# Reading a nanobody interface, substitution by substitution

The starting design is a 124-residue nanobody that sits against its target mainly through its CDR3 loop. The target is a DUF2795 domain-containing protein from unclassified Chloroflexota, possibly just one domain of it.

Target: MPLALRQAVQEMQANASAREFLETLDYPVSKPDILANAGEASLADSVQEALTKLPDREYESPEDVAEGLKTVA

Starting nanobody: QVQLVESGGGLVQAGGSLTLSCVASGRPVDLKTTGWFRQAPGKEREFVAAITSSDGTTNYADSVKGRFTISRDDAKNTVYLQMNSLKPEETAVYYCAARGIIVVYFTVASAKYWGQGTQVTVSS

Structure prediction before any mutation:
């Protein structure tokens, strides 16, 4: 498997796991609670690091968290 | 839907002990945060203790540290509150509460499921 394809598959698996994790949370949920629950999940290091950068607020949905992640580029 | 049922309340003399139980049933059955709150007459409901199911981390209100112990029996879906050295000011209705996720600071606002409450009366 070419290196570029392996990297794309790993990113897709990380994103799918991140989406599954976010769907398991009870909303609304605060940043500290997201981080505590992420520590129990088997998330890629890049996903966990991105979550640490979220704005410190309550989130209303998985889509709201995803939007928050975009704001910390 | 999750149901929480408290038991073990009653009348006890100051300095005495009681054990409260909270049995969970329904869905979801894995409540990652469970705890106890209490409400004395004319006062707001206040946090007493909480436990997480994942690592067993416990937290206590300062007023009960060293006297109260929260514990969990996963096989019975039950959370216990052992209350020792009880004081008359601890007379209150005690409520079991839970949330389906880990909650760092468990508050009345962050709790999602509530039991009916059990009366604890500590006589002087």

Residues are numbered sequentially along each chain, not by an antibody scheme. The nanobody's Arg99, Ile101 and Lys112 meet a target loop running from Leu25 to Val29, while its Ile102, Val103 and Val104 lie along a helical stretch from Pro32 to Glu40.

All structures and effects here are computer predictions, with no binding measurements behind them. Every substitution is in the nanobody, and each mutant is compared with the parent, the best design up to that point.

## Ile101Ala

Ile101 rests against the target's Leu25, Asp26 and Val29. What happens when it shrinks to alanine?

Result: The substitution is predicted to destabilize the complex greatly, and the mutant cannot be placed reliably. A methyl group probably covers too little of this partly nonpolar patch.

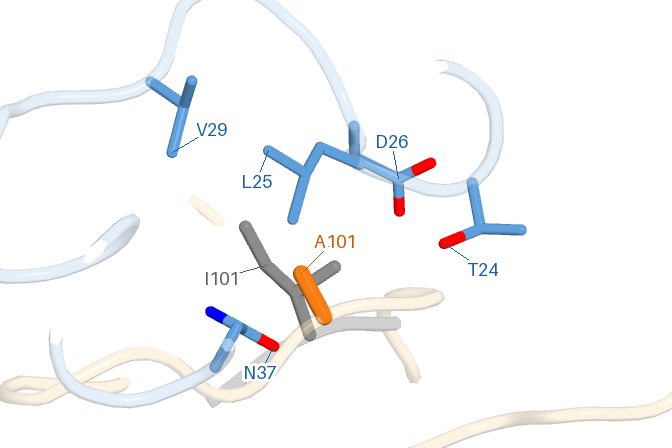
Ile101Ala near the target's Leu25, Asp26 and Val29, with the old side chain gray, the new one orange and target residues blue. Here and below, any dashes link polar atoms that lie close in one sampled model; only those that persist from model to model count as bonds in the text.

## Val104Pro

Val104 touches the target's Pro32 and makes a backbone hydrogen bond to Asp33. How does proline do here?

Result: The mutant comes out behind in the prediction. Pro104 touches the target's Ala36 instead, and the hydrogen bond is gone, plausibly because proline has no backbone NH to donate.

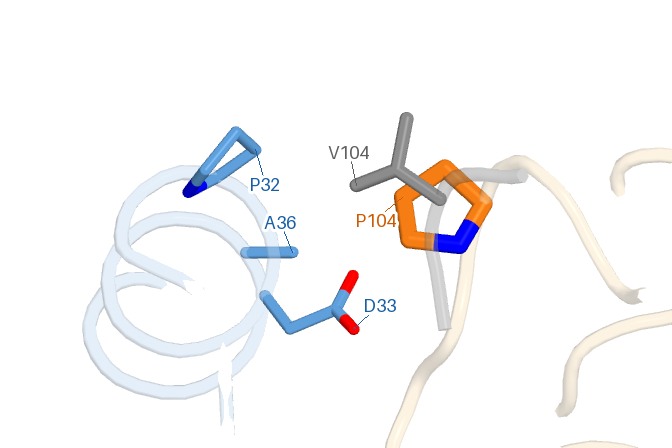
Val104Pro beside the target's Pro32, Asp33 and Ala36.

## Ile101Pro and Ile102Tyr

Ile101 covers the target loop, while Ile102 lies against the target's Ala36, Asn37 and Glu40, its backbone hydrogen-bonded to Asn37. What if both become ring-bearing residues?

Result: Predicted binding weakens sharply, with no dependable docking. Proline's rigidity, tyrosine's bulk or both could be responsible.

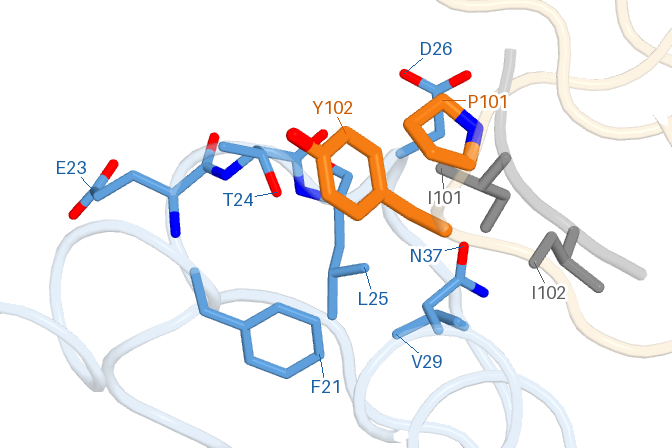
Ile101Pro and Ile102Tyr overlaid on the parent's pose, near the target's Leu25, Val29 and Asn37.

## Arg99Lys

Arg99 forms a salt bridge with the target's Asp26 and hydrogen-bonds to the backbone of Asp26 and Pro28. Is lysine equivalent?

Result: The swap is predicted to weaken binding. Lys99 keeps the backbone bonds and touches Asp26, and the nanobody's Gly100 gains a backbone bond to Asp26, but the salt bridge disappears. Arginine's broad guanidinium group seems better able to serve these partners at once.

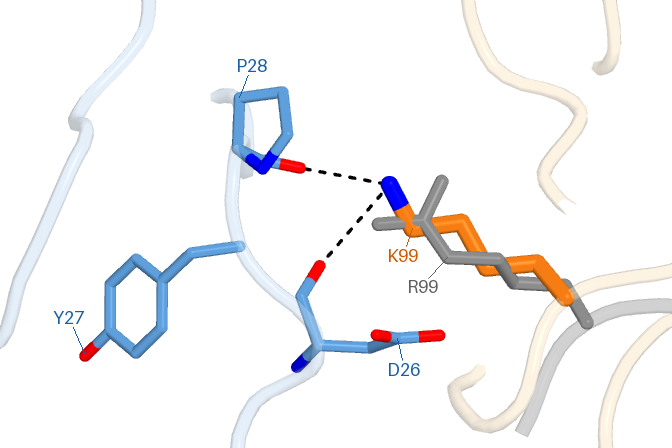
Arg99Lys with the target's Asp26, Tyr27 and Pro28.

## Ser54Thr and Ile102Tyr

Ser54, in CDR2, grazes the target's Glu40, which Ile102 also contacts along with Ala36 and Asn37. What does enlarging both do?

Result: This mutant falls far behind in the prediction, its placement uncertain. Tyr102 has now appeared in two large setbacks, suggesting it crowds the helix, though neither mutant isolates it.

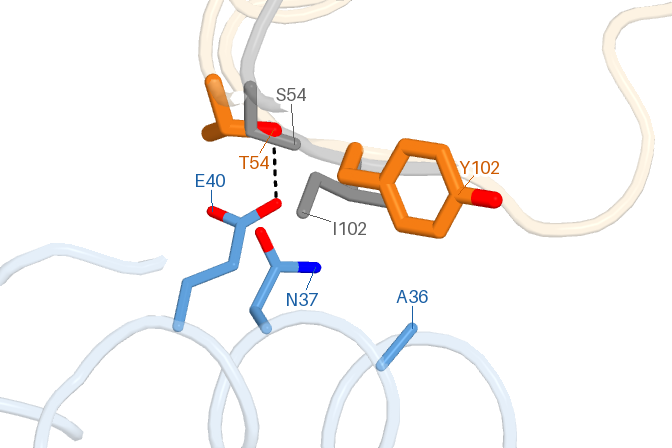
Ser54Thr and Ile102Tyr near the target's Ala36, Asn37 and Glu40.

## Tyr105Asn

Tyr105, in CDR3, has no lasting contact with the target. Does a smaller, polar residue change anything?

Result: The substitution is predicted to stabilize the complex, and this mutant becomes the parent. Asn105 brushes the target's Asp33, and the nanobody's Arg99 now also presses against Asp26. With so little direct contact, the benefit may come from how CDR3 settles.

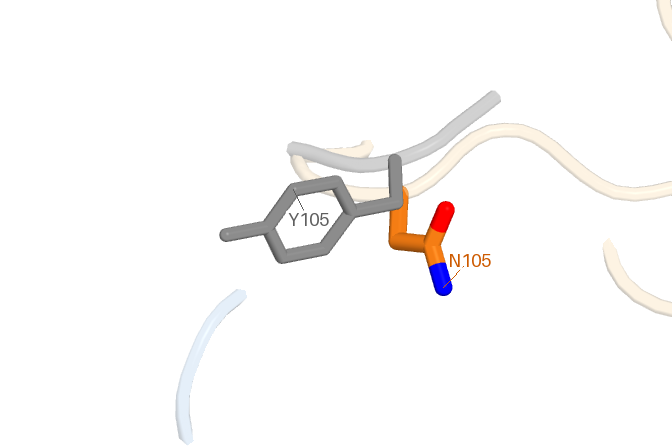
Tyr105Asn, with no target residue near enough to draw.

## Ile101Arg and Ile102Pro

In this parent, Ile101 touches the target's Asp26, and Ile102 still contacts Ala36, Asn37 and Glu40. How do arginine and proline fare in their places?

Result: The pair is predicted to destabilize the complex severely, and no convincing arrangement emerges. Arginine may fit poorly despite the nearby acid, and proline may disrupt the backbone bond to Asn37.

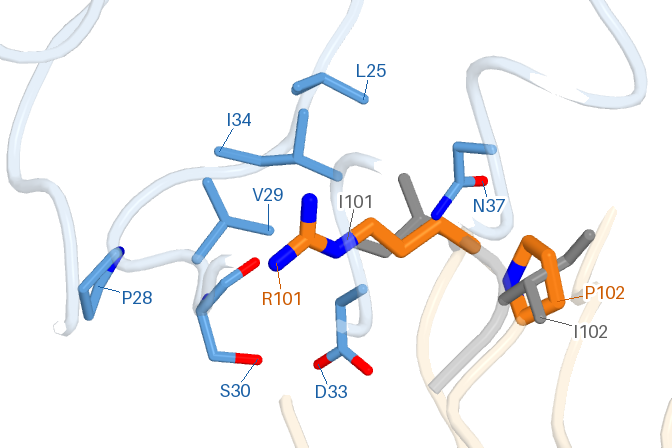
Ile101Arg and Ile102Pro overlaid on the parent's pose, near the target's Leu25, Val29, Asp33 and Asn37.

## Arg99Phe and Ile101Lys

Both old residues touch the target's Asp26, Arg99 through a salt bridge. What if the positive charge moves to position 101 and an aromatic ring takes position 99?

Result: The mutant comes out far behind in the prediction and has no reliable pose. Phenylalanine cannot reproduce arginine's polar bonds, and lysine puts charge where a nonpolar side chain sat, so either may contribute.

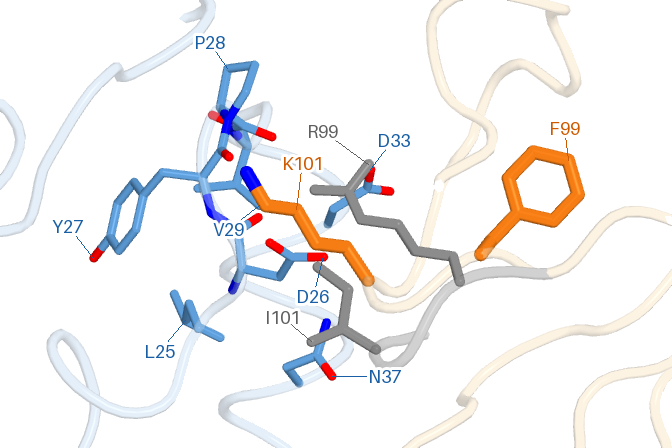
Arg99Phe and Ile101Lys overlaid on the parent's pose, near the target's Asp26, Pro28 and Val29.

## Ser54Arg and Ile102Met

Ser54 now hydrogen-bonds to the target's Glu40, and Ile102 lies on the helix at Ala36, Asn37 and Glu40. What do longer side chains bring?

Result: Together they are predicted to weaken binding. Met102 preserves isoleucine's contacts, while Arg54 touches Glu40 without a hydrogen bond or salt bridge. The lost bond may matter, but methionine's greater flexibility could too.

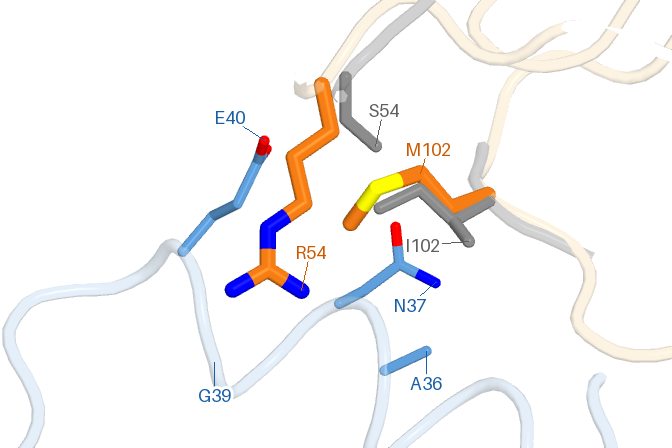
Ser54Arg and Ile102Met with the target's Ala36, Asn37 and Glu40.

## Gly100Ser and Ala109Asp

Neither of these CDR3 residues touches the target consistently. What follows from making both more polar?

Result: The mutant comes out ahead in the prediction, and both substitutions carry forward. Ser100 lightly contacts the target's Asp26, while Asp109 makes no regular contact. Serine might steady the loop, but the credit cannot be divided.

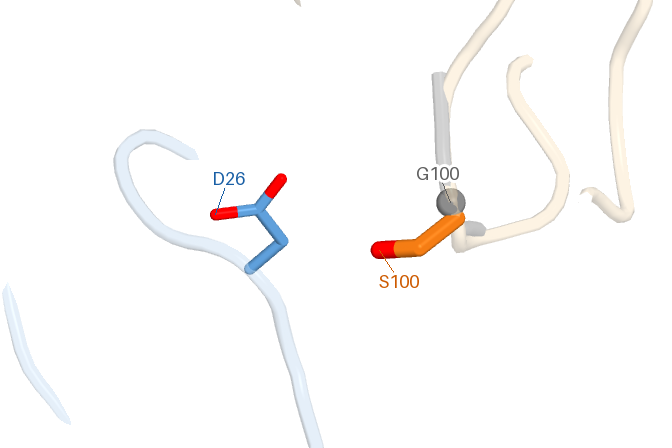
Gly100Ser beside the target's Asp26.

## Val103Pro and Val104Pro

Val103 rests on the target's Asp33, while Val104 touches Pro32 and bonds to Asp33 through its backbone. How do consecutive prolines behave?

Result: Predicted binding is much weaker, and the docking becomes unreliable. Pro104 alone was unfavorable in an earlier parent, and a second proline probably bends this segment further out of shape.

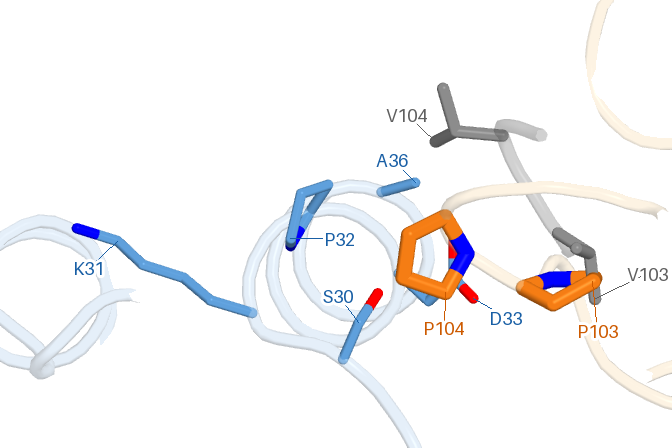
Val103Pro and Val104Pro overlaid on the parent's pose, near the target's Pro32, Asp33 and Ala36.

## Val29Ser

The nanobody's own Val29, in CDR1, makes no consistent target contact. What does serine do there?

Result: Predicted binding is essentially unchanged, and the parent stays. Ser29 also remains off the interface, which likely explains the indifference.

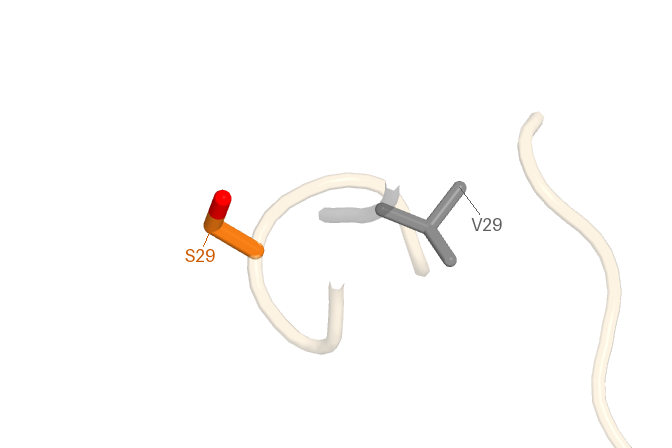
Val29Ser with the parent overlaid on the mutant's pose and no target residue close enough to show.

## Arg99Leu and Ile101Gly

Arg99 bonds to the target's Asp26 and Pro28, and Ile101 here spans Leu25, Asp26 and Val29. What happens with leucine and glycine?

Result: A large destabilization is predicted, with no trustworthy placement. Losing both the charge and the nonpolar cover presumably leaves little to hold the target loop.

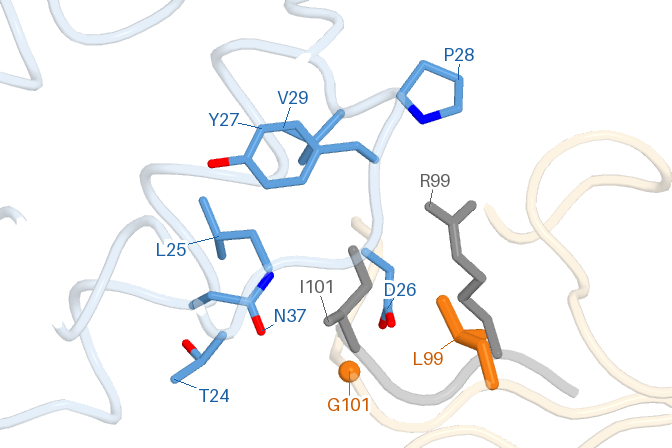
Arg99Leu and Ile101Gly near the target's Leu25, Asp26, Pro28 and Val29.

## Arg99Lys in the current parent

Arg99 still has its salt bridge to the target's Asp26 and its bonds to the Asp26 and Pro28 backbone. How does lysine compare with Ser100 next door?

Result: It again comes out behind in the prediction. Lys99 touches Asp26 but bonds only to Pro28, and the nanobody's Lys112 loses a hydrogen bond to the target's Tyr27 backbone. Geometry appears to matter as well as charge.

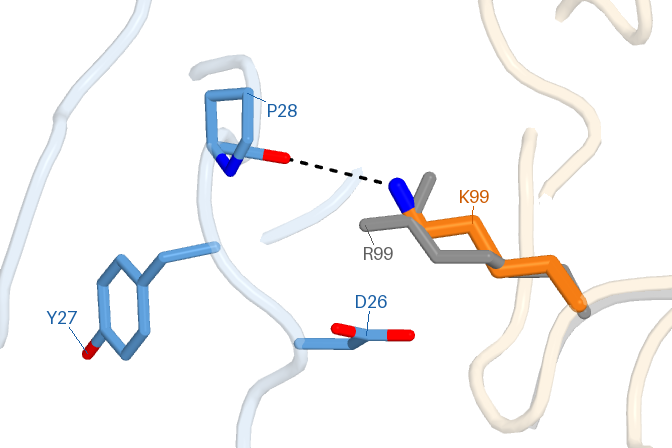
Arg99Lys beside the target's Asp26, Tyr27 and Pro28.

## Ser100Arg

Ser100 only skims the target's Asp26. What does another positive charge near this acid do?

Result: The prediction is about level, so serine stays. Arg100 likewise just skims Asp26 and forms no salt bridge, perhaps because Arg99 and Lys112 already engage it.

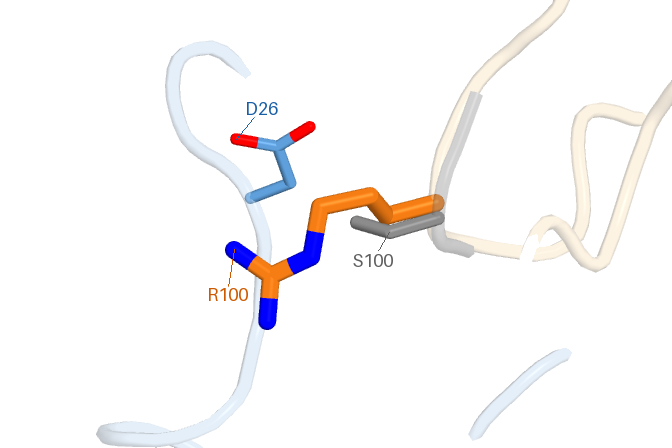
Ser100Arg next to the target's Asp26.

## Thr52Ile and Asp55Ser

These CDR2 residues flank Ser54, and neither maintains contact with the target. What comes of changing both?

Result: The pair is predicted to strengthen binding, giving a new parent. Neither new residue contacts the target steadily, but Ser54 trades simple contact with Glu40 for a hydrogen bond, while Val104 loses touch with Pro32. Removing a negative charge near an acidic surface could help, though neither substitution is tested alone.

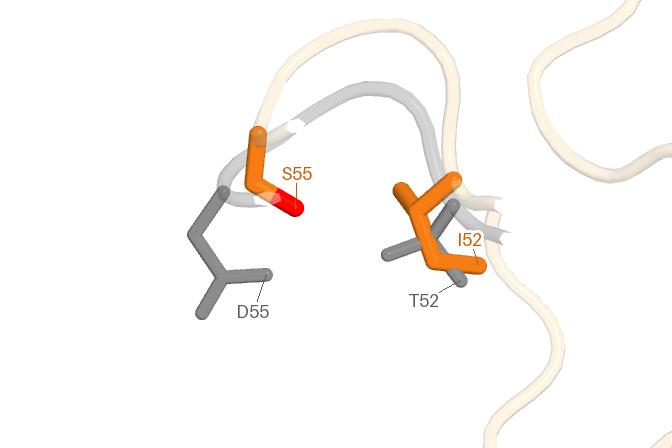
Thr52Ile and Asp55Ser, with no target residue within drawing range.

## Lys112Asp

Lys112 lies against the target's Asp26 and forms a salt bridge with it. What does reversing the charge do?

Result: It is predicted to weaken binding drastically, leaving the pose unresolved. An attraction has probably become a repulsion between carboxylates.

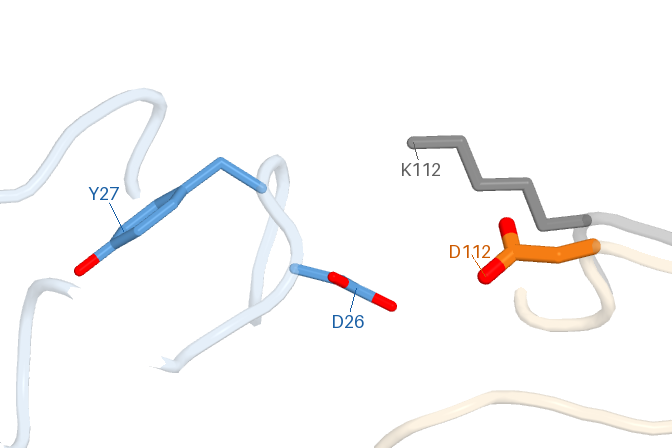
Lys112Asp near the target's Asp26 and Tyr27.

## Ser54Met and Ile101His

Ser54 hydrogen-bonds to the target's Glu40, and Ile101 covers Leu25, Asp26 and Val29. How do methionine and histidine compare?

Result: The mutant lands far behind in the prediction. Met54 touches Glu40 without the hydrogen bond. His101 keeps isoleucine's partners and adds a bond to the Asp26 backbone, and Val104 regains Pro32. These contacts do not explain so large a drop, though a polar ring may suit the patch poorly.

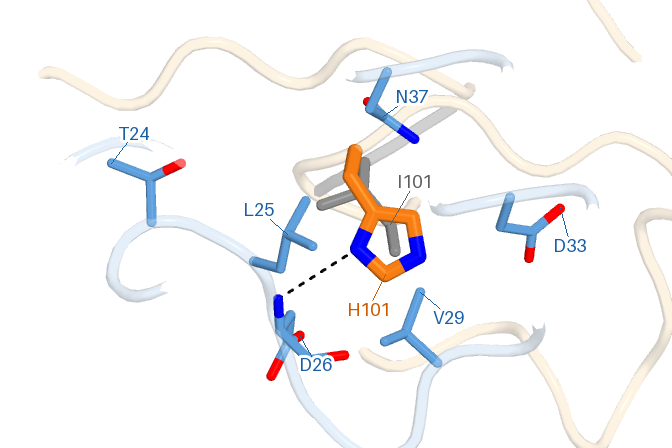
Ile101His among the target's Leu25, Asp26 and Val29.

## Val103Ala

Val103 sits against the target's Asp33. What does trimming it to alanine do?

Result: The substitution is predicted to destabilize the complex. Ala103 hardly reaches Asp33, the nanobody's Arg99 gains a salt bridge to Asp33, and Lys112 loses its bridge to Asp26. Valine's bulk may help keep these charged partners aligned.

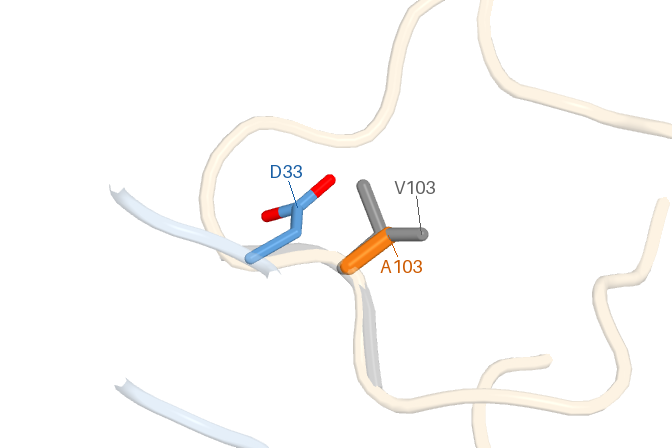
Val103Ala beside the target's Asp33.

## What this target wants

The best design is the Thr52Ile and Asp55Ser mutant, which also carries Tyr105Asn, Gly100Ser and Ala109Asp. It comes out far ahead of the start in the prediction, with a confidently modelled interface in which Ser100 hydrogen-bonds to the target's Asp26.

Final nanobody: QVQLVESGGGLVQAGGSLTLSCVASGRPVDLKTTGWFRQAPGKEREFVAAIISSSGTTNYADSVKGRFTISRDDAKNTVYLQMNSLKPEETAVYYCAARSIIVVNFTVDSAKYWGQGTQVTVSS

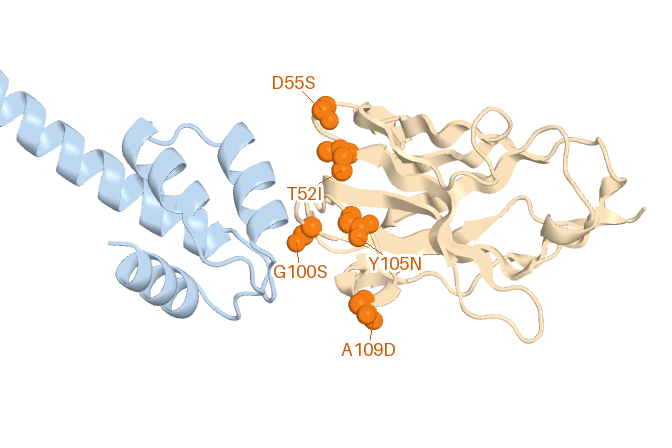
The whole final complex, with the target pale blue, the nanobody pale orange and side chains that differ from the start as orange spheres.

The predictions favor keeping the CDR3 core and adjusting its surroundings, since every gain comes from positions that had no regular target contact. Facing the target's Asp26, they favor arginine at nanobody position 99 and a positive lysine at 112. Isoleucine at 101 suits the target's Leu25 and Val29.

Along the target helix, they favor valines at nanobody positions 103 and 104, with the backbone of 104 free to bond to Asp33. Isoleucine at 102 and a small hydrogen-bonding serine at 54, facing Glu40, also look preferable, although both are changed only in pairs.

The changes to avoid, on this computed evidence, are prolines in positions 101 to 104, smaller side chains at 101 or 103, and a negative charge at 112. Paired substitutions also argue against polar or charged residues at 101 and tyrosine at 102.